# Substitutions in an antibody Fv against O27280

The target is the protein with UniProt accession O27280, or possibly one domain of it. The antibody's site spans strands, loops and helices and is rich in charged side chains.

Target sequence: MDSMNVPEVLEIKRIVEESESVKTFIFSWDFRREVRPGQFVMVWDFRDEKPMSVSLIDPVRSEIGISIRRVGEFTDRVHGLSEGDLLGIRGPYGRGFELMGRDILLVGGGIGMAPLAALADEATARGMRVDALVAARTADELLFLDRLEAAGVNISTCTDDGSCGFKGFAHERLLTLEENHDMAAVCGPEPMMFQVMRILDERDVPAQLSLERYMKCAVGICGQCCLDDTGFRVCAEGPVFWSQELSRVREFGRYRRDPAGRRVPW

Starting Fv: VH: QVQLVQSGAEVKKPGSSVKVSCKASGGTFRPYGISWVRQAPGQGLEWMGRIIPREGIARYAQKFQGRVTITADKSTSTAYMELSSLRSEDTAVYYCARDDQYEGNFDPWGQGTAVTVSS VL: DIQMTQSPSSLSASVGDRVTITCRASQSINRYLSWYQQKPGKAPKLLIYAASSLQSGVPSRFSGSGSGTDFTLTITSLQPEDFATYYCQQSDYDPRTFGQGTKVEIK

This is the structural model for those sequences.
Amino acid sequence: MDSMNVPEVLEIKRIVEESESVKTFIFSWDFRREVRPGQFVMVWDFRDEKPMSVSLIDPVRSEIGISIRRVGEFTDRVHGLSEGDLLGIRGPYGRGFELMGRDILLVGGGIGMAPLAALADEATARGMRVDALVAARTADELLFLDRLEAAGVNISTCTDDGSCGFKGFAHERLLTLEENHDMAAVCGPEPMMFQVMRILDERDVPAQLSLERYMKCAVGICGQCCLDDTGFRVCAEGPVFWSQELSRVREFGRYRRDPAGRRVPW
Amino acid sequence: QVQLVQSGAEVKKPGSSVKVSCKASGGTFRPYGISWVRQAPGQGLEWMGRIIPREGIARYAQKFQGRVTITADKSTSTAYMELSSLRSEDTAVYYCARDDQYEGNFDPWGQGTAVTVSS
Amino acid sequence: DIQMTQSPSSLSASVGDRVTITCRASQSINRYLSWYQQKPGKAPKLLIYAASSLQSGVPSRFSGSGSGTDFTLTITSLQPEDFATYYCQQSDYDPRTFGQGTKVEIK
């Protein structure tokens, strides 16, 4: 019997350098284990295990890609690996994005573009029109632009410093864009997602947002990923939530919790 | 669009080395790498190796391991291929090409650098 | 290393003909297969990537098909500018490898 707590050890087939701080690790994958955009996997480096978003889902080539930003000791070790090295992968877990209608808006900040890149591939494969607002602090941190363009996505960019595209925050750029999408998918820093959600709600655009919380078990048992007020477990009921579900959560966009459960401001 | 411009033709003696340059303009090295491919007269295409400029990590075909060095200078957007201990069978046109890290195809290609090795 | 075998090595054809070139990999390369056109004295030019995706600016008379080990390049109505040598290339694993080439000549 396969245990959900026992990672499958996989060889890194290829590494793509997305930016100074982001790499995509590509693995052969047996798609009898179905993977959907917005689901996550637990990545094990034989010392620690962290949740990571799937950024590439390619059943034709039997591959998945996992994009990882270097932010600490675990991710530093993973970034030091080479093609042919091993990682443990368990999952996928969580609820992915649902597509509806013919026109979709993607709003991604930083590494939040990773699950949205996977969604863009699925949406374009269905023949949907895809607009993406890609945000970062600076031009060198804008992710997946060439990949999105090759997929036929209509890209708008914004950077905090104005080095590429609109100078400003994603929600400020969003105010200058067309308002006629059938749905939106949003992933990035939680303060950005909160501001974007408010605009989309005023426009009556159905929105799905992908949240990040501390995770331990990834299957809903330990409660470490719970949202205040509702008790939703990000690993089980999320990580993708409809904006209506999040409207009842006062925590969203206001504070977060550290691994010990303490409130920490955004 | 990205253009790759290579250094000019060279005539070399056996046992010497050659260093070919490849300058990129109109694009970025990210997420792209640079591959080197050679073509002997009347022959097909032969991959020599690649570099991903940000990390500076090069990988080589086993045939060239120990004789080829591929490097990059991010500040000038230039890649280099140096082949040492030249032999007459190294006479070829040497191409650089932008290497798509996801697909692994080559587009665009440099114009080619003819290297002639004769005694 | 993954061996790539093209067939035929050369062919003669007339303007307007349908031309088919095959490429066989020594092991599965899924859809990591590209086709290039090379004219004498020129660098290769990318035509098809991912087995069947047409590169921007390439005429629609070019098409690619296949997956796994067997791949085909088709030119549906040969034009004078299509007389060239064609190469397949796999990119599933390093070292990247090319087929030996197929020379398409005027009849």

HC and LC mark the antibody's heavy and light chains, and unmarked residues belong to the target. Numbering is sequential along each chain. All structures and binding outcomes here are computed, not measured.

## HC P31N

HC P31, in CDR-H1, only grazes target E17, E18 and D146. The asparagine variant is predicted to be strongly detrimental relative to the start. It yields no reliable binding pose, and proline's faint contacts do not explain so large a loss.

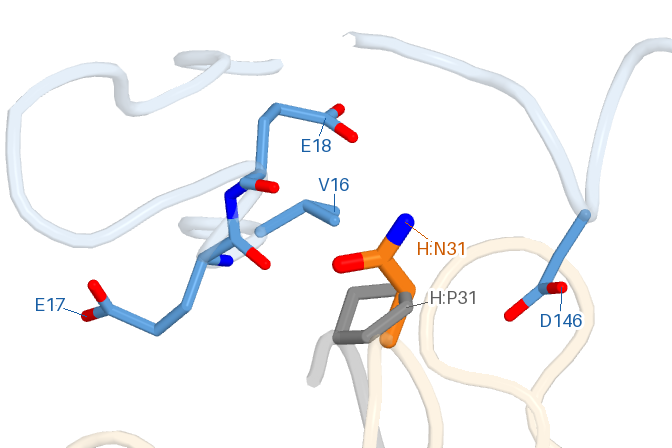
HC P31N near target E17, E18 and D146, with the old side chain gray, the new one orange and target residues blue. Dashes in these pictures mark polar contacts in a single prediction; the description keeps to bonds found in a majority of the models.

## HC P31T

Threonine replaces the same lightly engaged proline. Carrying HC P31T, the binder is expected to attach more firmly, and this variant becomes the current lead. Threonine hydrogen-bonds to D146, while HC Q101 gains contact with E17 and HC E55 loses its salt bridge to K23. Since asparagine is also polar, the benefit probably depends on threonine's shape and hydroxyl placement.

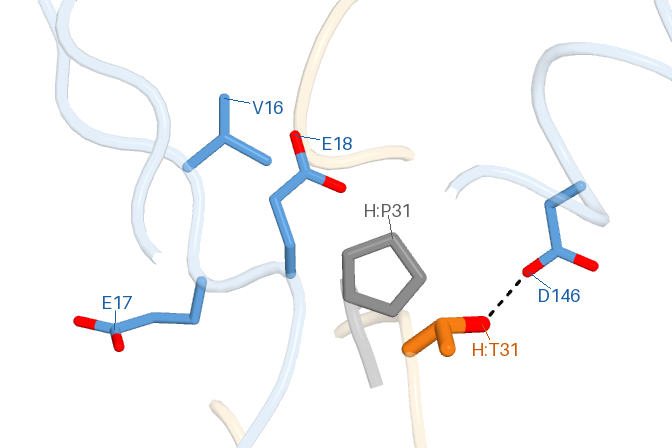
HC P31T beside target E17, E18 and D146.

## HC Q101E

HC Q101, in CDR-H3, rests against V16 and E17 and hydrogen-bonds to the E17 backbone. Predicted affinity with glutamate is sharply reduced, and no dependable pose emerges. Glutamate keeps the shape but trades a hydrogen-bond donor for negative charge, which likely suits this acidic stretch poorly.

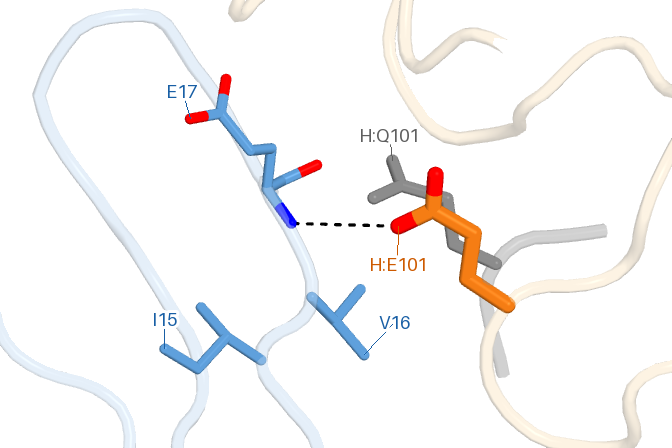
HC Q101E with target I15, V16 and E17.

## HC R54D

In the current lead, HC R54 of CDR-H2 lies against S19. Per the model, binding with aspartate moves steeply downward. The complex cannot be placed reliably, perhaps because nearby E17 and E20 repel the added carboxylate.

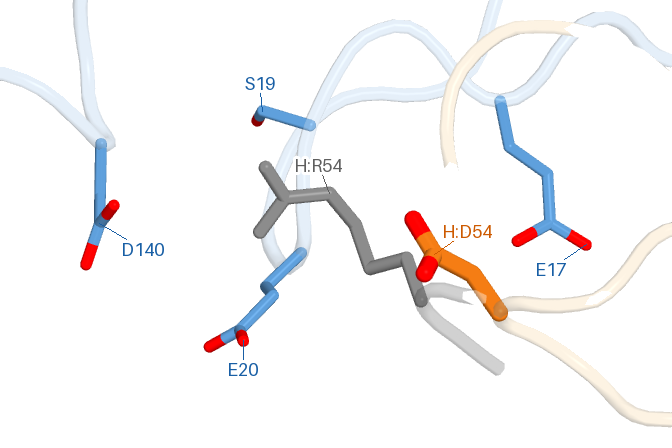
HC R54D among target E17, S19, E20 and D140.

## HC Q101K

Lysine now replaces the glutamine that contacts V16 and the E17 backbone. The computed verdict is strongly detrimental, with no trustworthy pose. Since both charges fare badly, the position probably depends on the neutral amide's fit and hydrogen bond.

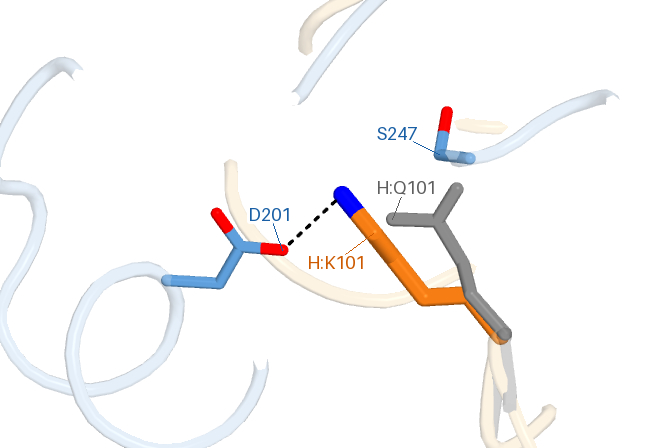
HC Q101K with target D201 and S247, the old binder overlaid on the new pose.

## LC D92Q

LC D92, in CDR-L3, forms a salt bridge with K13 and a backbone hydrogen bond to R14, but sits near the like-charged E63. With glutamine, the binder is predicted to hold less firmly. The new residue only brushes K13 and R14, and the contacts of HC R59 with E83 and HC Q101's side-by-side packing with E17 are lost. Pairing with K13 apparently outweighs any repulsion from E63.

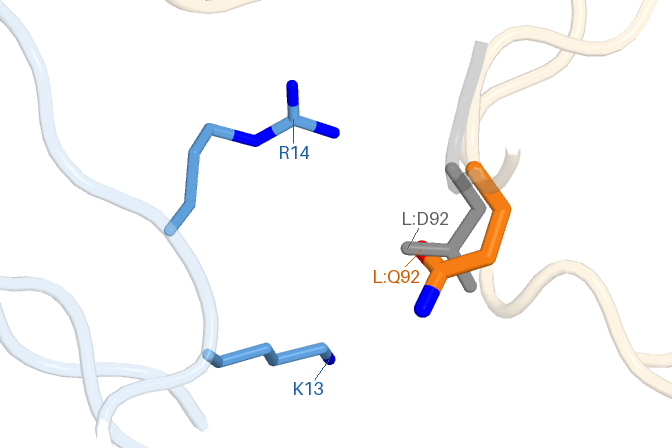
LC D92Q beside target K13 and R14.

## LC R31N

LC R31, in CDR-L1, leans on V60 and R61, and its backbone hydrogen-bonds to R61. Modelled affinity with asparagine is improved, so this substitution joins HC P31T in the current lead. Asparagine touches and hydrogen-bonds to R61, plausibly sparing it a positive neighbour. Elsewhere, HC R50 pairs with E83 and LC Y93 meets K13, though HC T31 loses its bond to D146.

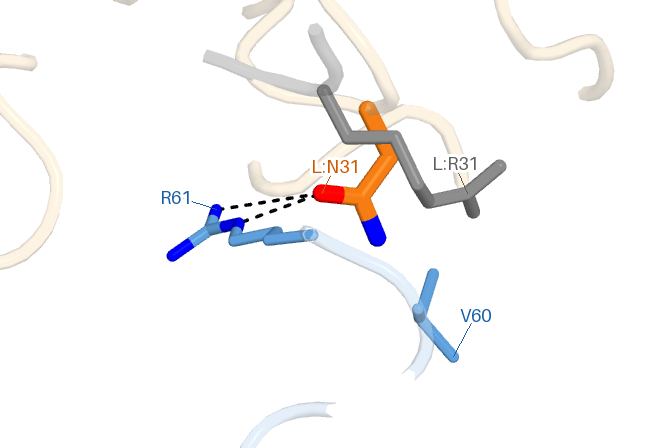
LC R31N beside target V60 and R61.

## HC Y102W

HC Y102, in CDR-H3, nestles among V16, E18, I26 and R147, hydrogen-bonding to E18 and R147. With tryptophan, computed binding falls far below the current lead. No reliable pose remains, suggesting that the site needs tyrosine's hydroxyl, cannot fit the larger ring, or both.

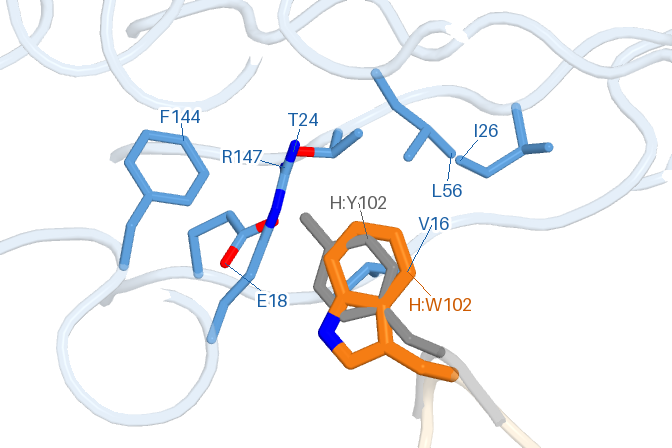
HC Y102W among target V16, E18, I26 and R147.

## HC R59D

HC R59, in CDR-H2, makes a salt bridge with E83. The aspartate variant is predicted to be severely detrimental. Its placement is uncertain, but turning an attraction to E83 into repulsion is a likely cause.

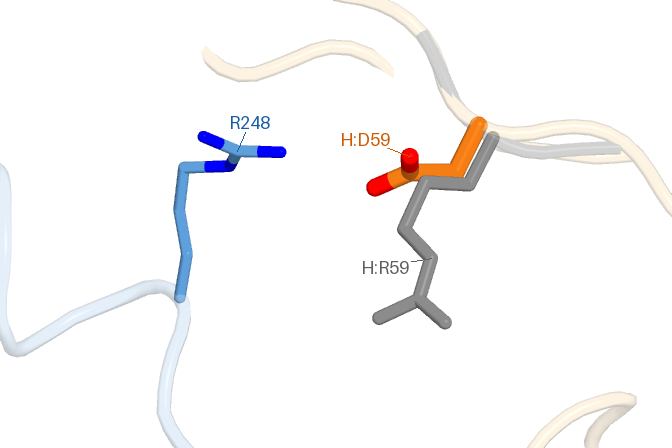
HC R59D with target R248, the old binder overlaid on the new pose.

## HC I57K + HC E103Y

HC I57 has no lasting target contact, while HC E103 forms a salt bridge with R61. Carrying both substitutions, the binder is expected to attach about as firmly, so the current lead stands.

The lysine finds no stable partner, and the tyrosine lies against R61. HC R30 gains contact with L145 and a salt bridge to D146, while HC R50 releases E83 and LC Y93 releases K13. These gains and losses may cancel.

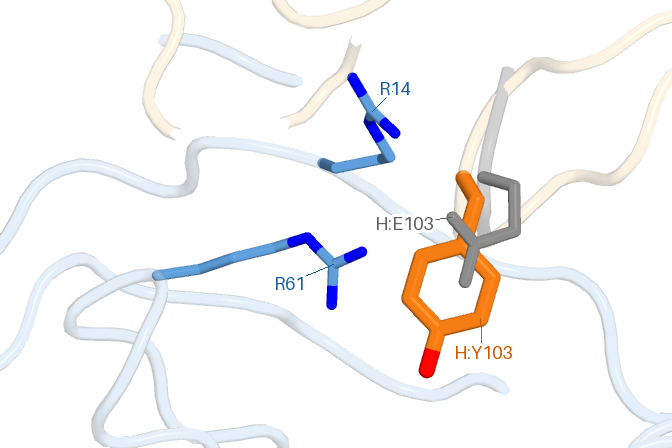
HC E103Y beside target R14 and R61.

## HC E55T + HC I57R

In the current lead, HC E55 pairs with K23 but presses against the like-charged E17, and HC I57 remains unengaged. Predicted affinity after both substitutions is greatly improved, making this variant the current lead.

Threonine hydrogen-bonds to E17 and arginine forms a salt bridge with it, despite lying near K23. HC R30 gains salt bridges to D146 and E149, while HC R50 loses its bridge to E83. Replacing repulsion with attraction around E17 probably helps, although neither substitution can be credited alone.

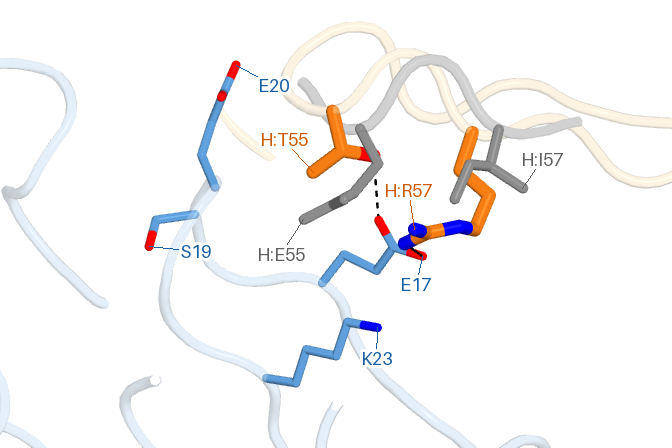
HC E55T + HC I57R with target E17, S19, E20 and K23, the old binder overlaid on the new pose.

## HC R54H

HC R54 now touches S19 and hydrogen-bonds to the E18 backbone. Per the model, histidine moves binding neither clearly up nor down, and it is not carried forward. It keeps the S19 contact and bonds to the E17 backbone instead, while LC N30 gains a bond to the R61 backbone. Taken with the aspartate result, this suggests that a hydrogen-bond donor suffices here without a full positive charge.

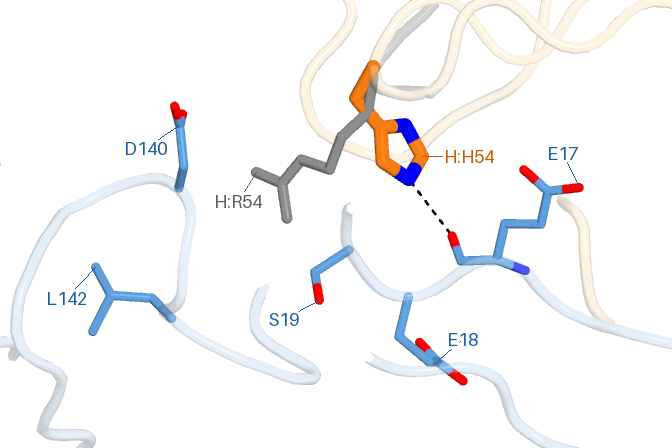
HC R54H near target E17, E18 and S19.

## HC R57K + HC R59Y

HC R57 and HC R59 form salt bridges with E17 and E83, respectively. The computed effect of replacing both is inconsequential, and the current lead stays.

Lysine touches E17 without a salt bridge, tyrosine skims I15, E17 and E83, and HC T55 loses hold of E17. New salt bridges from HC K74 to D140 and LC D92 to R14 may compensate. The E83 pairing thus seems dispensable in this setting, so HC R59D may suffer mainly from its negative charge.

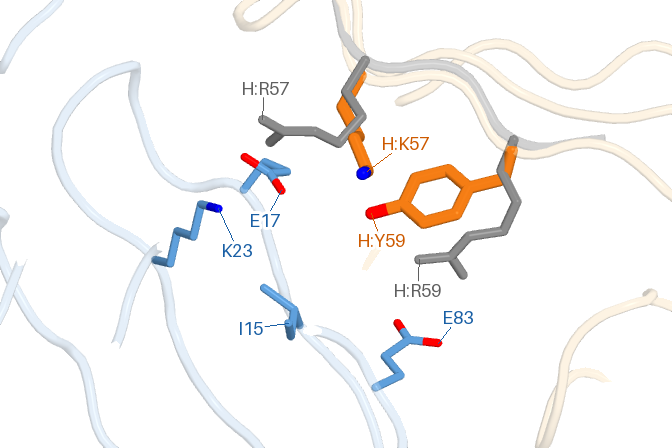
HC R57K + HC R59Y with target I15, E17, K23 and E83.

## HC Q101M + LC Y32E

HC Q101 contacts V16 and bonds to the E17 backbone. LC Y32 lies against R14, R61 and E63, hydrogen-bonding to R14 and E63. With methionine and glutamate in their places, the binder is predicted to attach far less firmly, and no credible pose results. Losing the amide, losing the ring or adding an acid near E63 could each contribute, but this variant cannot separate them.

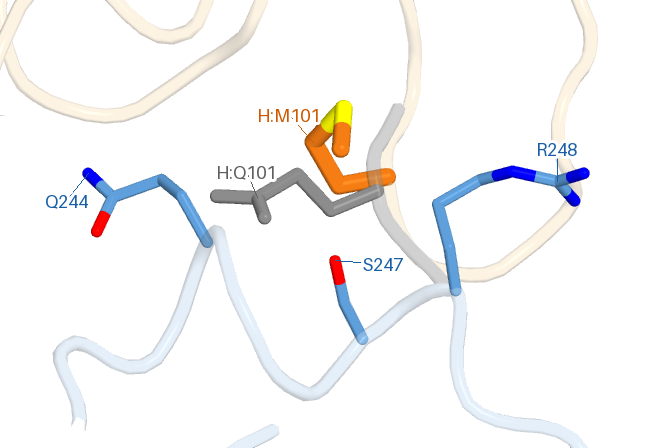
HC Q101M with target Q244, S247 and R248, the old binder overlaid on the new pose.

## HC P31T + HC E55T + HC I57R + LC R31N

The best design overall carries these four substitutions. It is predicted to bind far better than the start, with a confidently modelled interface.

Final Fv: VH: QVQLVQSGAEVKKPGSSVKVSCKASGGTFRTYGISWVRQAPGQGLEWMGRIIPRTGRARYAQKFQGRVTITADKSTSTAYMELSSLRSEDTAVYYCARDDQYEGNFDPWGQGTAVTVSS VL: DIQMTQSPSSLSASVGDRVTITCRASQSINNYLSWYQQKPGKAPKLLIYAASSLQSGVPSRFSGSGSGTDFTLTITSLQPEDFATYYCQQSDYDPRTFGQGTKVEIK

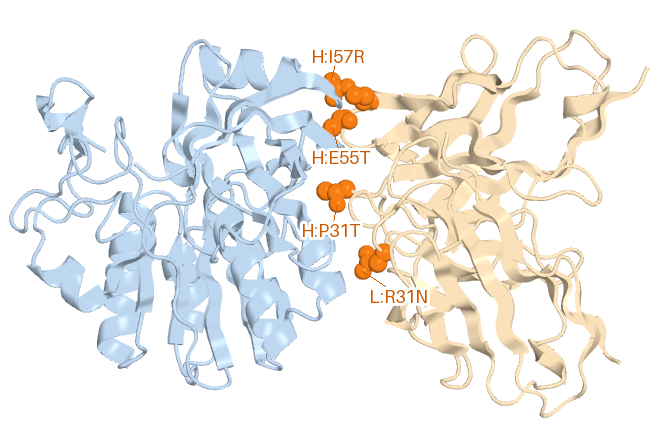
The whole final complex, with the target pale blue, the binder pale orange and side chains that differ from the start as orange spheres.

## What this target wants from a binder

The predictions favor hydrogen-bond donors and well-placed positive charge along the target stretch from V16 to E20. That means glutamine at HC 101, tyrosine at HC 102, arginine or histidine at HC 54, and the pair HC T55 and HC R57 facing E17. On the neighbouring helix, HC T31 bonds to D146 in the final model, and HC R30 pairs with D146 and E149.

The light chain faces a more basic patch. There the models prefer aspartate at LC 92 for K13 and neutral asparagine at LC 31 beside R61, with LC Y32 retained between R14 and E63.

They disfavor acids at HC 54 and HC 59, either charge at HC 101, tryptophan at HC 102, asparagine at HC 31, glutamine at LC 92, and the combination HC Q101M + LC Y32E.